A tryptophan lies on a β-strand of the flagellar assembly factor FliW, in a hydrophobic patch bordered by a glutamate-rich loop. The protein, from an unclassified member of the candidate division Zixibacteria, is the target here for a 125-residue nanobody. Nothing has been measured: every structure and outcome comes from computational prediction.

Target sequence: MPVVKTSRFGEVQYEESDVITFVRAILGFDDLCKYFIISRPESEPFKWLQSIDDPSVCFVIIDPMLVVNDYTVDISPYDIKQLQGSGNKDDYMVYTIVTVPKGKPEQMSINLQGPIIINIKKLKAIQVVVNDTKYDVRYSILANQQTV

Starting nanobody: QVQLVESGGGSVQAGGSLRLSCAASGTLGIGWLIGWFRQAPGKEREGVAALLTFRGRTYYADSVKGRFTVSLDNAKNTVYLQMNSLKPEDTALYYCAAVVIPYGPWDDPEEYDYWGQGTQVTVSA

In silico complex, binder last:
């Protein structure tokens, strides 16, 4: 059973069948392609995208639909080809990276212009760059969830 | 900055009930974990109950399960701890604590970033 020595979770075992391969890397992390997702009940709905290639790198991610109800990402034919996928939306999962400023959780935000798309059958992933002016690079989670 | 203010403590006879409140001055958004801790004299602070704001998942220490209930009033930004069937061993200073995106378990006080000042609960035999 493979193990990664993470800085925050200690040694974490993962199944090779759960490994997600980024065929288009996360911006700024071009050398990192293999990840797995850590889910903890106490941290829901957030998840951890843990790098296997560099165990010191771990992203906090969330389904953007939980923050923006009608959030959509068009998956181009080029994206589908890279993901080895189909045109069926049910084959994909969408996440966005969360930024939590140190000591200022009220300023927590997600980048709606940089979603991560995962083919859940092939476990291939890309980060898409969306230059739609209606989507913020720093979309505040708390400003849109003032009662909960 | 989230500020937490506990209230509802007091004295009660064994078998009685109390309801503690933890009012948050800032917005508690998605993914906050709100914990109740207690510390009796001469003992370490221990986790009692916790509530995750996402879908209201709850956690309880074995010593209080079935007697205590944690809940959230979204409109008031307030978490409650309903304490029923109180025992003298429940006597302690009770604290409310909060964190977003914890790395560790709900009952580890080191996981929490924000703390209230505490409210005393005294249960007489």
């Amino acid at each position: 059973m493979p193990v990664v020595k993470t800085s925050r979770f200690g040694e974490v075992q993962y199944e090779e069948s759960d490994v997600i391969t980024f065929v288009r890397a996360i911006l700024g992390f071009d050398d990192l392609c293999k990840y797995f997702i850590i889910s903890r009940p106490e941290s829901e709905p957030f998840k951890w995208l843990q790098s296997i290639d560099d165990p010191s790198v771990c992203f906090v991610i969330i389904d953007p639909m939980l923050v923006v109800n009608d959030y959509t990402v068009d998956i181009s034919p080029y994206d589908i080809k890279q993901l080895q996928g189909s045109g069926n939306k049910d084959d994909y999962m969408v996440y966005t990276i969360v930024t939590v400023p140190k000591g200022k959780p009220e300023q927590m935000s997600i980048n709606l212009q940089g979603p991560i798309i995962i083919n859940i059958k092939k476990l291939k992933a890309i980060q898409v760059v969306v230059n739609d002016t209606k989507y913020d690079v720093r979309y505040s989670i708390l400003a849109n969830q003032q009662t909960v | 900055q989230v500020q937490l203010v506990e209230s509802g403590g007091g004295s009660v006879q064994a078998g009685g009930s109390l309801r503690l409140s933890c009012a948050a001055s800032g917005t508690l958004g998605i993914g906050w974990l709100i914990g109740w801790f207690r510390q009796a004299p001469g003992k370490e602070r221990e986790g009692v109950a916790a509530l995750l704001t996402f879908r209201g998942r709850t956690y309880y220490a074995d010593s209080v399960k079935g007697r205590f209930t944690v809940s959230l009033d979204n409109a008031k930004n307030t978490v409650y701890l309903q304490m029923n069937s109180l025992k003298p061993e429940d006597t302690a200073l009770y604290y409310c604590a909060a964190v977003v995106i914890p790395y560790g378990p709900w009952d580890d006080p080191e996981e929490y970033d924000y703390w209230g000042q505490g409210t005393q609960v005294t249960v007489s035999a």

Numbering is sequential along each chain and follows no antibody scheme. Initially, the nanobody's CDR3 covers that tryptophan, the target's Trp48, while CDR2 lies along the loop bearing Glu42 and Glu44, and CDR1 touches the target's Pro45 and Pro105. Each trial alters the best design so far, called the parent. Substituted residues always belong to the binder, and the residues they touch to the target.

The first trial changes Tyr59 to Phe in CDR2, where the tyrosine rests against Glu42. The predicted affinity far exceeds that of the parent, and the substitution is kept. Phe59 lies against both Pro41 and Glu42. Without its hydroxyl, the ring probably settles more easily on the proline and the glutamate's methylenes.

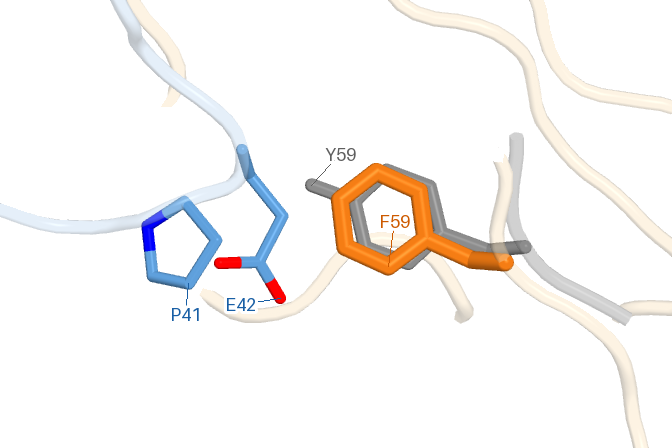
Tyr59 to Phe beside Pro41 and Glu42, with the old side chain gray, the new one orange and target residues blue. In every panel, a dashed line is a polar contact in that particular model; the text follows the consensus of the predictions, so the two can differ.

The second trial combines Arg55 to Asp, Ile101 to Leu and Tyr103 to Phe. Arg55 in CDR2 has no lasting contact. In CDR3, Ile101 touches Phe46, Trp48 and Val60, while Tyr103 touches Arg8, Phe9 and Trp48 and hydrogen-bonds to Arg8. This binder is predicted to underperform the parent badly. Asp55 makes no contact and Leu101 keeps the same partners, but Phe103 lacks the bond to Arg8, and the binder's Arg57 loses its salt bridge to Glu44. Added negative charge near an acidic loop may contribute, although no substitution is isolated.

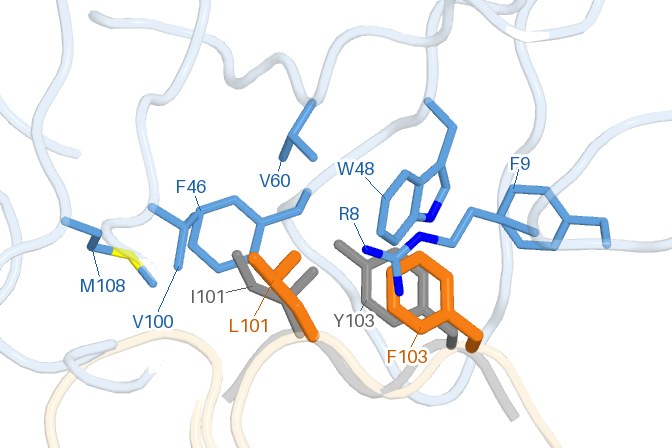
Ile101 to Leu and Tyr103 to Phe among the target's Arg8, Phe9, Phe46, Trp48 and Val60.

The third trial makes Leu52 to Arg, Phe54 to Tyr and Tyr103 to Phe. In CDR2, Leu52 touches Glu42 and Glu44, and Phe54 touches Glu44, Pro45 and Leu66; Tyr103 is bonded to Arg8 as before. Together they are predicted to enhance affinity, and all three carry forward. Arg52 hydrogen-bonds to the backbone of Glu42 and Glu44, Tyr54 stays on Glu44 and Pro45, and Phe103 lies against Arg8 and Val60. In CDR1, Leu28 now reaches Leu142 and Gln145. The gain belongs to the set, but a hydrogen-bond donor plausibly suits the loop's carbonyls better than leucine does.

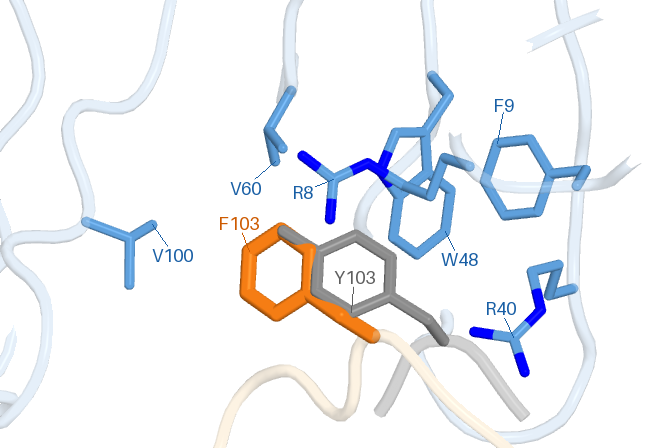
Tyr103 to Phe near the target's Arg8, Phe9, Trp48 and Val60.

The fourth trial reverts Arg52 to Leu, Phe59 to Tyr and Phe103 to Tyr, at residues touching the Glu42 loop, Pro41, Arg8 and Val60. The modelled complex is much less stable. Tyr103 regains its bond to Arg8 and Tyr59 bonds to the loop backbone, but Leu52 touches only Glu44 and Leu28 disengages. Tyr54, the only remaining change from the start, apparently cannot sustain the gains alone.

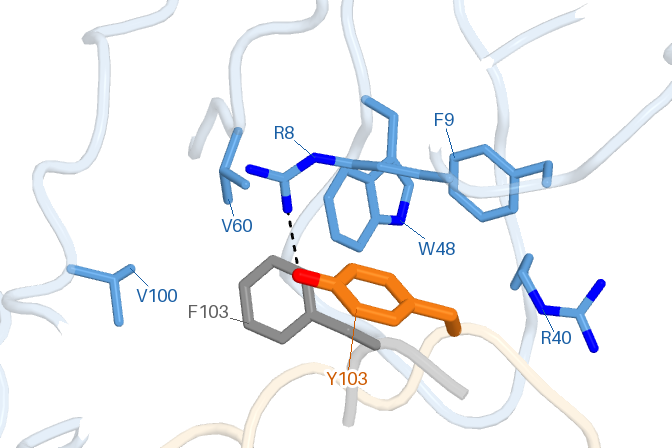
Phe103 to Tyr near the target's Arg8, Phe9, Trp48 and Val60.

The fifth trial changes Phe59 to Asp, replacing the ring on Pro41 and Glu42. Computed affinity trails that of the parent. Asp59 holds no contact, and the binder shifts its pose. A short carboxylate offers little to a proline and is probably repelled by the glutamates.

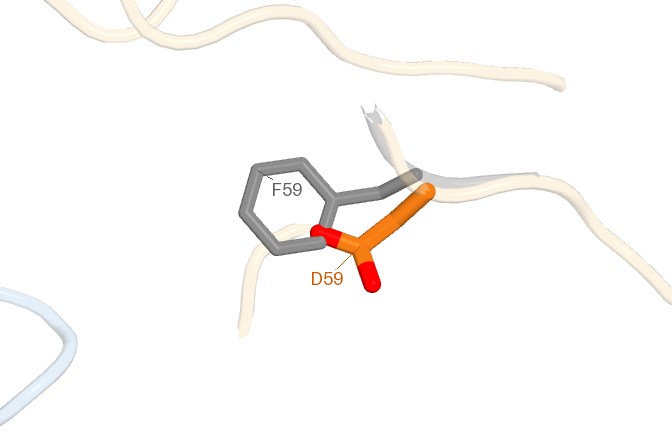
Phe59 to Asp, with the old binder overlaid on the new pose and no target residue near enough to draw.

The sixth trial introduces Gly29 to Leu, Pro102 to Gln and Gly104 to Leu. Gly29 in CDR1 grazes Gln145; in CDR3, Pro102 rests on Glu42 and Ser43, and the Gly104 backbone bonds to Arg40. The variant is expected to bind far more weakly than the parent, and no reliable pose emerges. Glycine and proline have unusual backbone preferences, so any of these replacements could distort a binding loop.

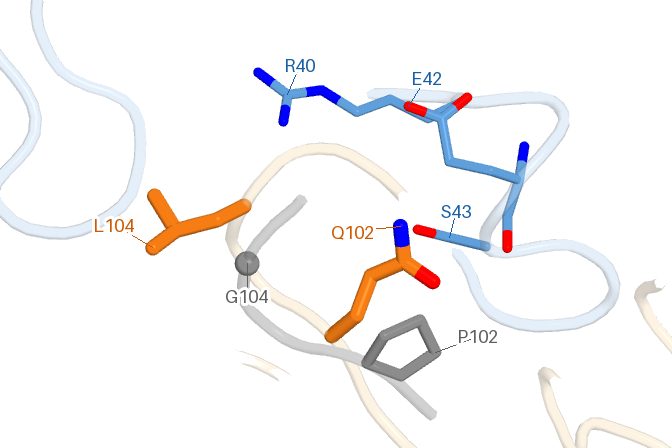
Pro102 to Gln and Gly104 to Leu beside the target's Arg40, Glu42 and Ser43.

The seventh trial changes Tyr114 to Lys in CDR3, where the ring lies on the target's Pro105. This is predicted to reduce affinity. Lys114 forms a salt bridge with Glu106 but leaves the proline, and Leu28 loses its contacts. An ion pair that is probably exposed to water seems a poor exchange for aromatic packing.

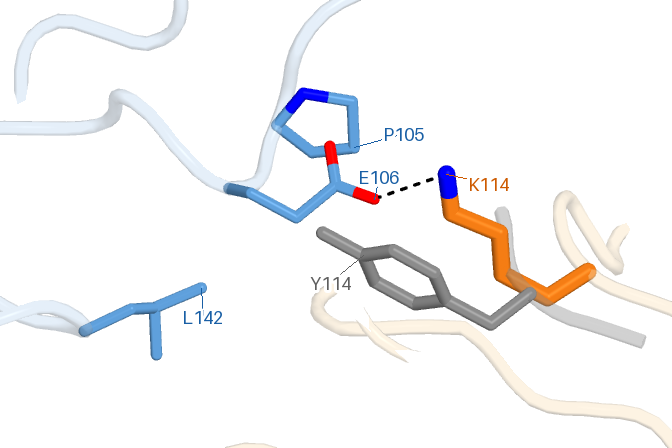
Tyr114 to Lys near the target's Pro105, Glu106 and Leu142.

The eighth trial changes Ile101 to Phe, at a residue now touching Phe46, Trp48 and Met108. The complex is predicted to be far less stable, and its arrangement becomes uncertain. The patch is hydrophobic, but a rigid ring may not fit the space that isoleucine fills.

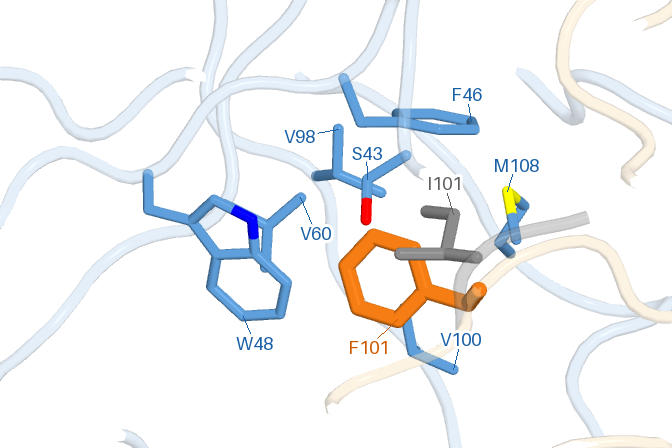
Ile101 to Phe among the target's Phe46, Trp48, Val60 and Met108.

The ninth trial changes Asp113 to Asn, at another CDR3 residue touching the target's Pro105. Predicted affinity falls well short of the parent's. Asn113 has no lasting partner, and CDR1 rearranges, with Leu28 leaving Leu142 and Gln145. The contacts do not explain so large an effect from so similar a side chain.

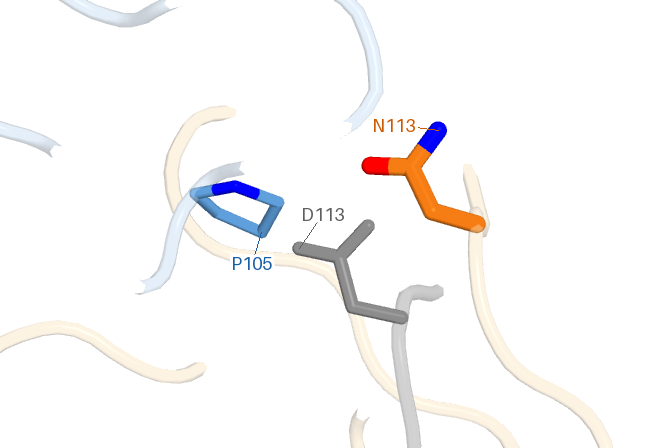
Asp113 to Asn beside the target's Pro105.

The tenth trial changes Arg52 to Asn, where arginine lies along Glu42, Ser43 and Glu44 and bonds to their loop's backbone. In the model this binder roughly matches the parent, which is retained. Asn52 packs less but still bonds to the backbone of Glu42 and Glu44, suggesting that hydrogen bonding matters more here than positive charge.

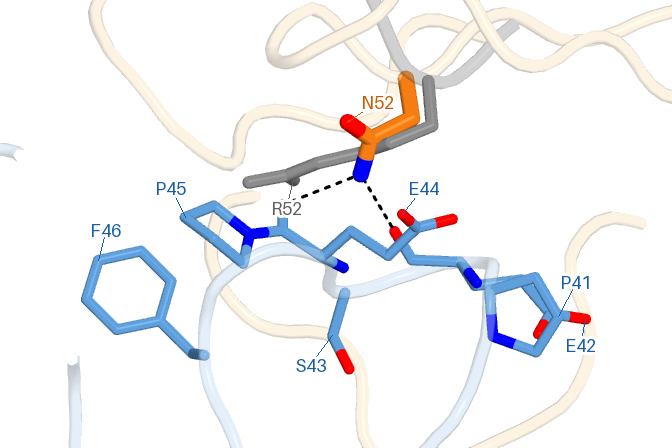
Arg52 to Asn along the target loop from Pro41 to Phe46.

The eleventh trial changes Ile30 to Tyr in CDR1, where isoleucine nestles among Pro45, Phe46, Ile62, Leu66 and Ile141. The substitution is predicted to lower affinity. Tyr30 keeps Pro45 and gains hydrogen bonds to Leu66 and Gln145, but gives up Phe46, Ile62 and Ile141. It is probably too long and polar for this hollow.

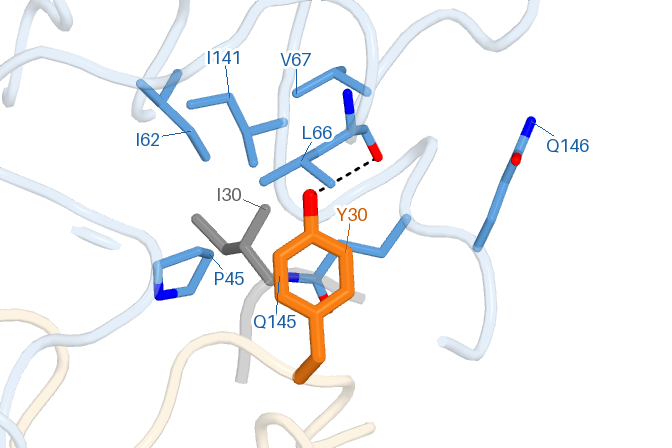
Ile30 to Tyr near the target's Pro45, Ile62, Leu66 and Gln145, with the old binder overlaid on the new pose.

The twelfth trial combines Leu28 to Thr, Arg52 to His and Gly104 to Trp. The old residues engage, respectively, Leu142 and Gln145, the Glu42 loop, and Arg40. The computed complex is much less stable, with no trustworthy pose. Tryptophan may crowd the place where glycine meets Arg40, but the other substitutions could equally be responsible.

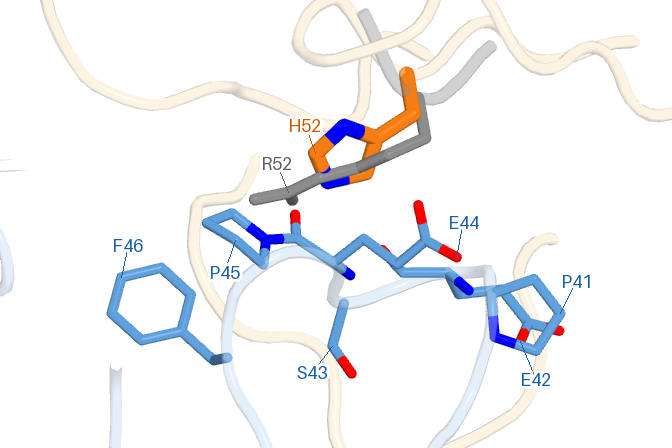
Arg52 to His along the target loop from Pro41 to Phe46.

The thirteenth trial makes Tyr54 to Val, Phe59 to His and Trp106 to Tyr. Tyr54 covers Glu44 and Pro45, Phe59 covers Pro41 and Glu42, and Trp106 in CDR3 only brushes Glu42. Expected affinity lies far below the parent's, and the binder cannot be placed with confidence. Shrinking several aromatic side chains at once may leave the loop poorly covered.

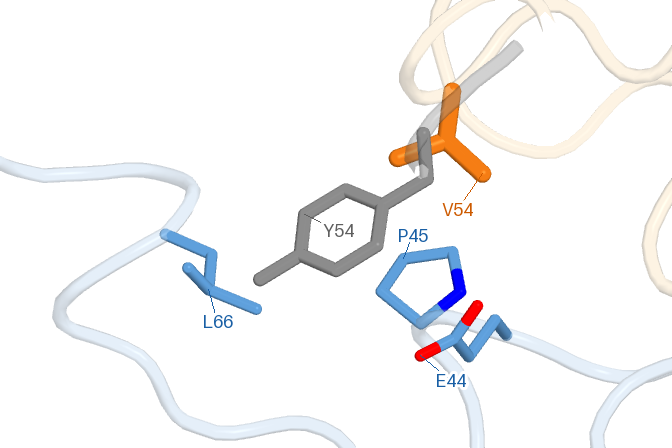
Tyr54 to Val beside the target's Glu44, Pro45 and Leu66.

The fourteenth trial changes Ile30 to Val in the hollow formed by Pro45, Phe46, Ile62, Leu66 and Ile141. This binder is predicted to outbind the parent and replaces it. Val30 keeps all these partners except Ile141. Taken with the tyrosine result, this suggests a snug site that prefers a compact aliphatic group.

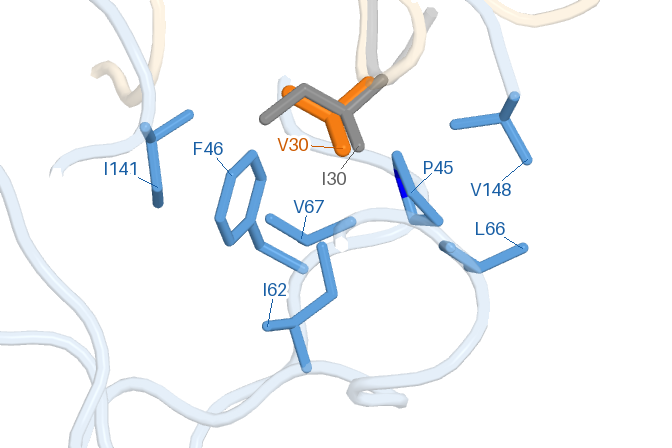
Ile30 to Val among the target's Pro45, Phe46, Ile62, Leu66 and Ile141.

The fifteenth trial makes Trp106 to Tyr alone, at the residue that brushes Glu42. It is predicted to weaken binding. Tyr106 actually engages Glu42 more, through packing and a backbone hydrogen bond, so the contacts do not account for the loss. The indole may help support CDR3 itself.

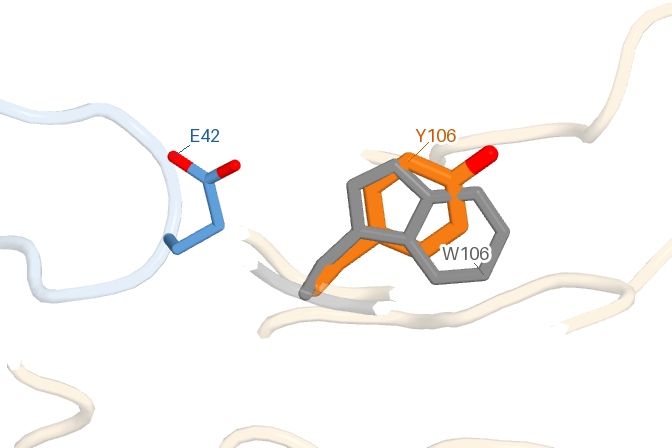
Trp106 to Tyr beside the target's Glu42.

The sixteenth trial alters CDR3 with Val100 to Trp, Ile101 to Leu and Pro105 to Glu. The binder's Val100 and Ile101 share Phe46 and Met108, Ile101 also touches Trp48, and the binder's Pro105 skims Arg40 and Glu42. The predicted complex is far less stable and has no well-defined pose. Crowding, altered loop shape and repulsion from Glu42 are all possible causes.

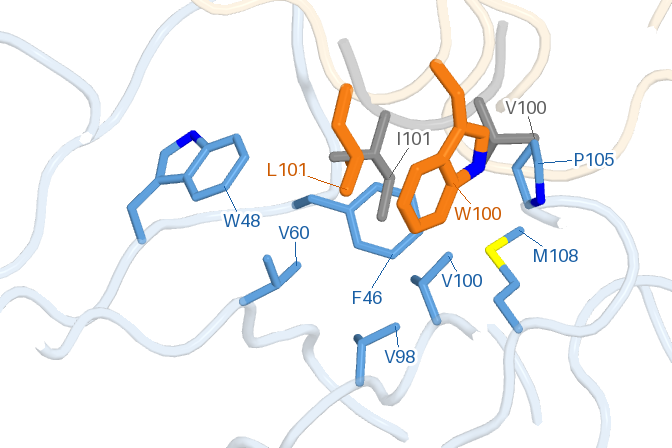
Val100 to Trp and Ile101 to Leu among the target's Phe46, Trp48, Val60 and Met108.

The seventeenth trial changes Tyr114 to Gln, replacing the ring on the target's Pro105. The modelled affinity trails the parent's by a wide margin. Gln114 finds no steady partner, and the binder's Val30 loses Pro45 and Phe46. As with lysine, a flexible polar chain seems unable to replace the ring.

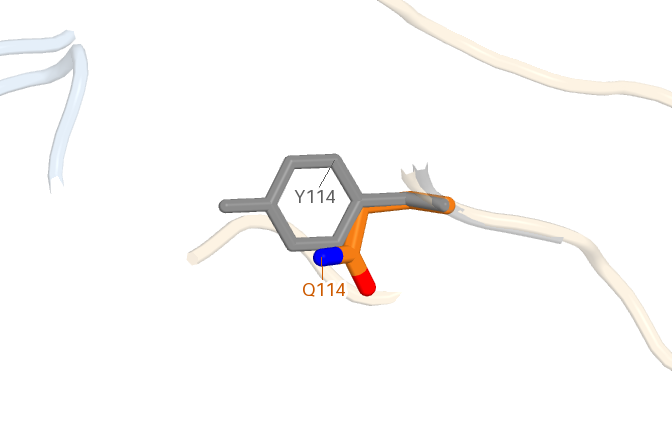
Tyr114 to Gln, with the old binder overlaid on the new pose and no target residue near enough to draw.

The best design overall comes from the fourteenth trial and carries Ile30 to Val, Leu52 to Arg, Phe54 to Tyr, Tyr59 to Phe and Tyr103 to Phe. Its interface is modelled with confidence, and it is predicted to bind far better than the starting nanobody.

Final nanobody: QVQLVESGGGSVQAGGSLRLSCAASGTLGVGWLIGWFRQAPGKEREGVAALRTYRGRTFYADSVKGRFTVSLDNAKNTVYLQMNSLKPEDTALYYCAAVVIPFGPWDDPEEYDYWGQGTQVTVSA

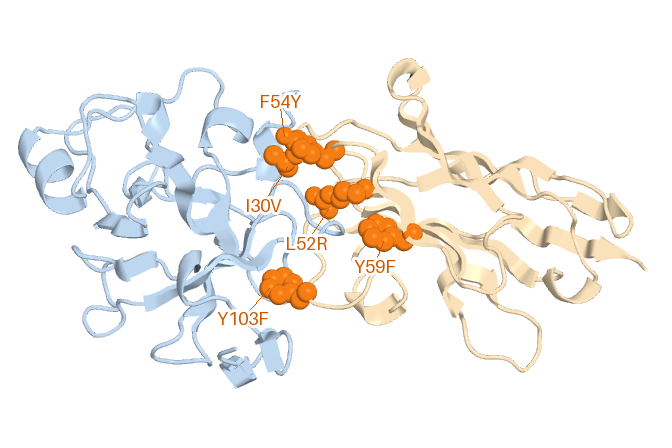
The final complex, with the target pale blue, the binder pale orange and the side chains that differ from the start as orange spheres.

Against FliW, the predictions favor hydrophobic side chains matched in size to their sites: isoleucine at binder position 101 against Phe46 and Trp48, and valine at 30 beside Pro45 and Ile62. Along the acidic loop, they favor phenylalanine at 59 and a donor to the backbone at 52, either arginine or asparagine. They also favor keeping Asp113 and Tyr114 against the target's Pro105, and the binder's Trp106 despite its slight contact. The binder's Tyr54 and Phe103, and its retained Leu28, Val100, Pro102 and Gly104, are supported only by combined substitutions.

The changes to avoid are aromatic bulk at 30 or 101, an acid at 59, and flexible polar chains at 114. In these models, an added hydrogen bond or salt bridge generally fails to repay the loss of well-fitted nonpolar packing.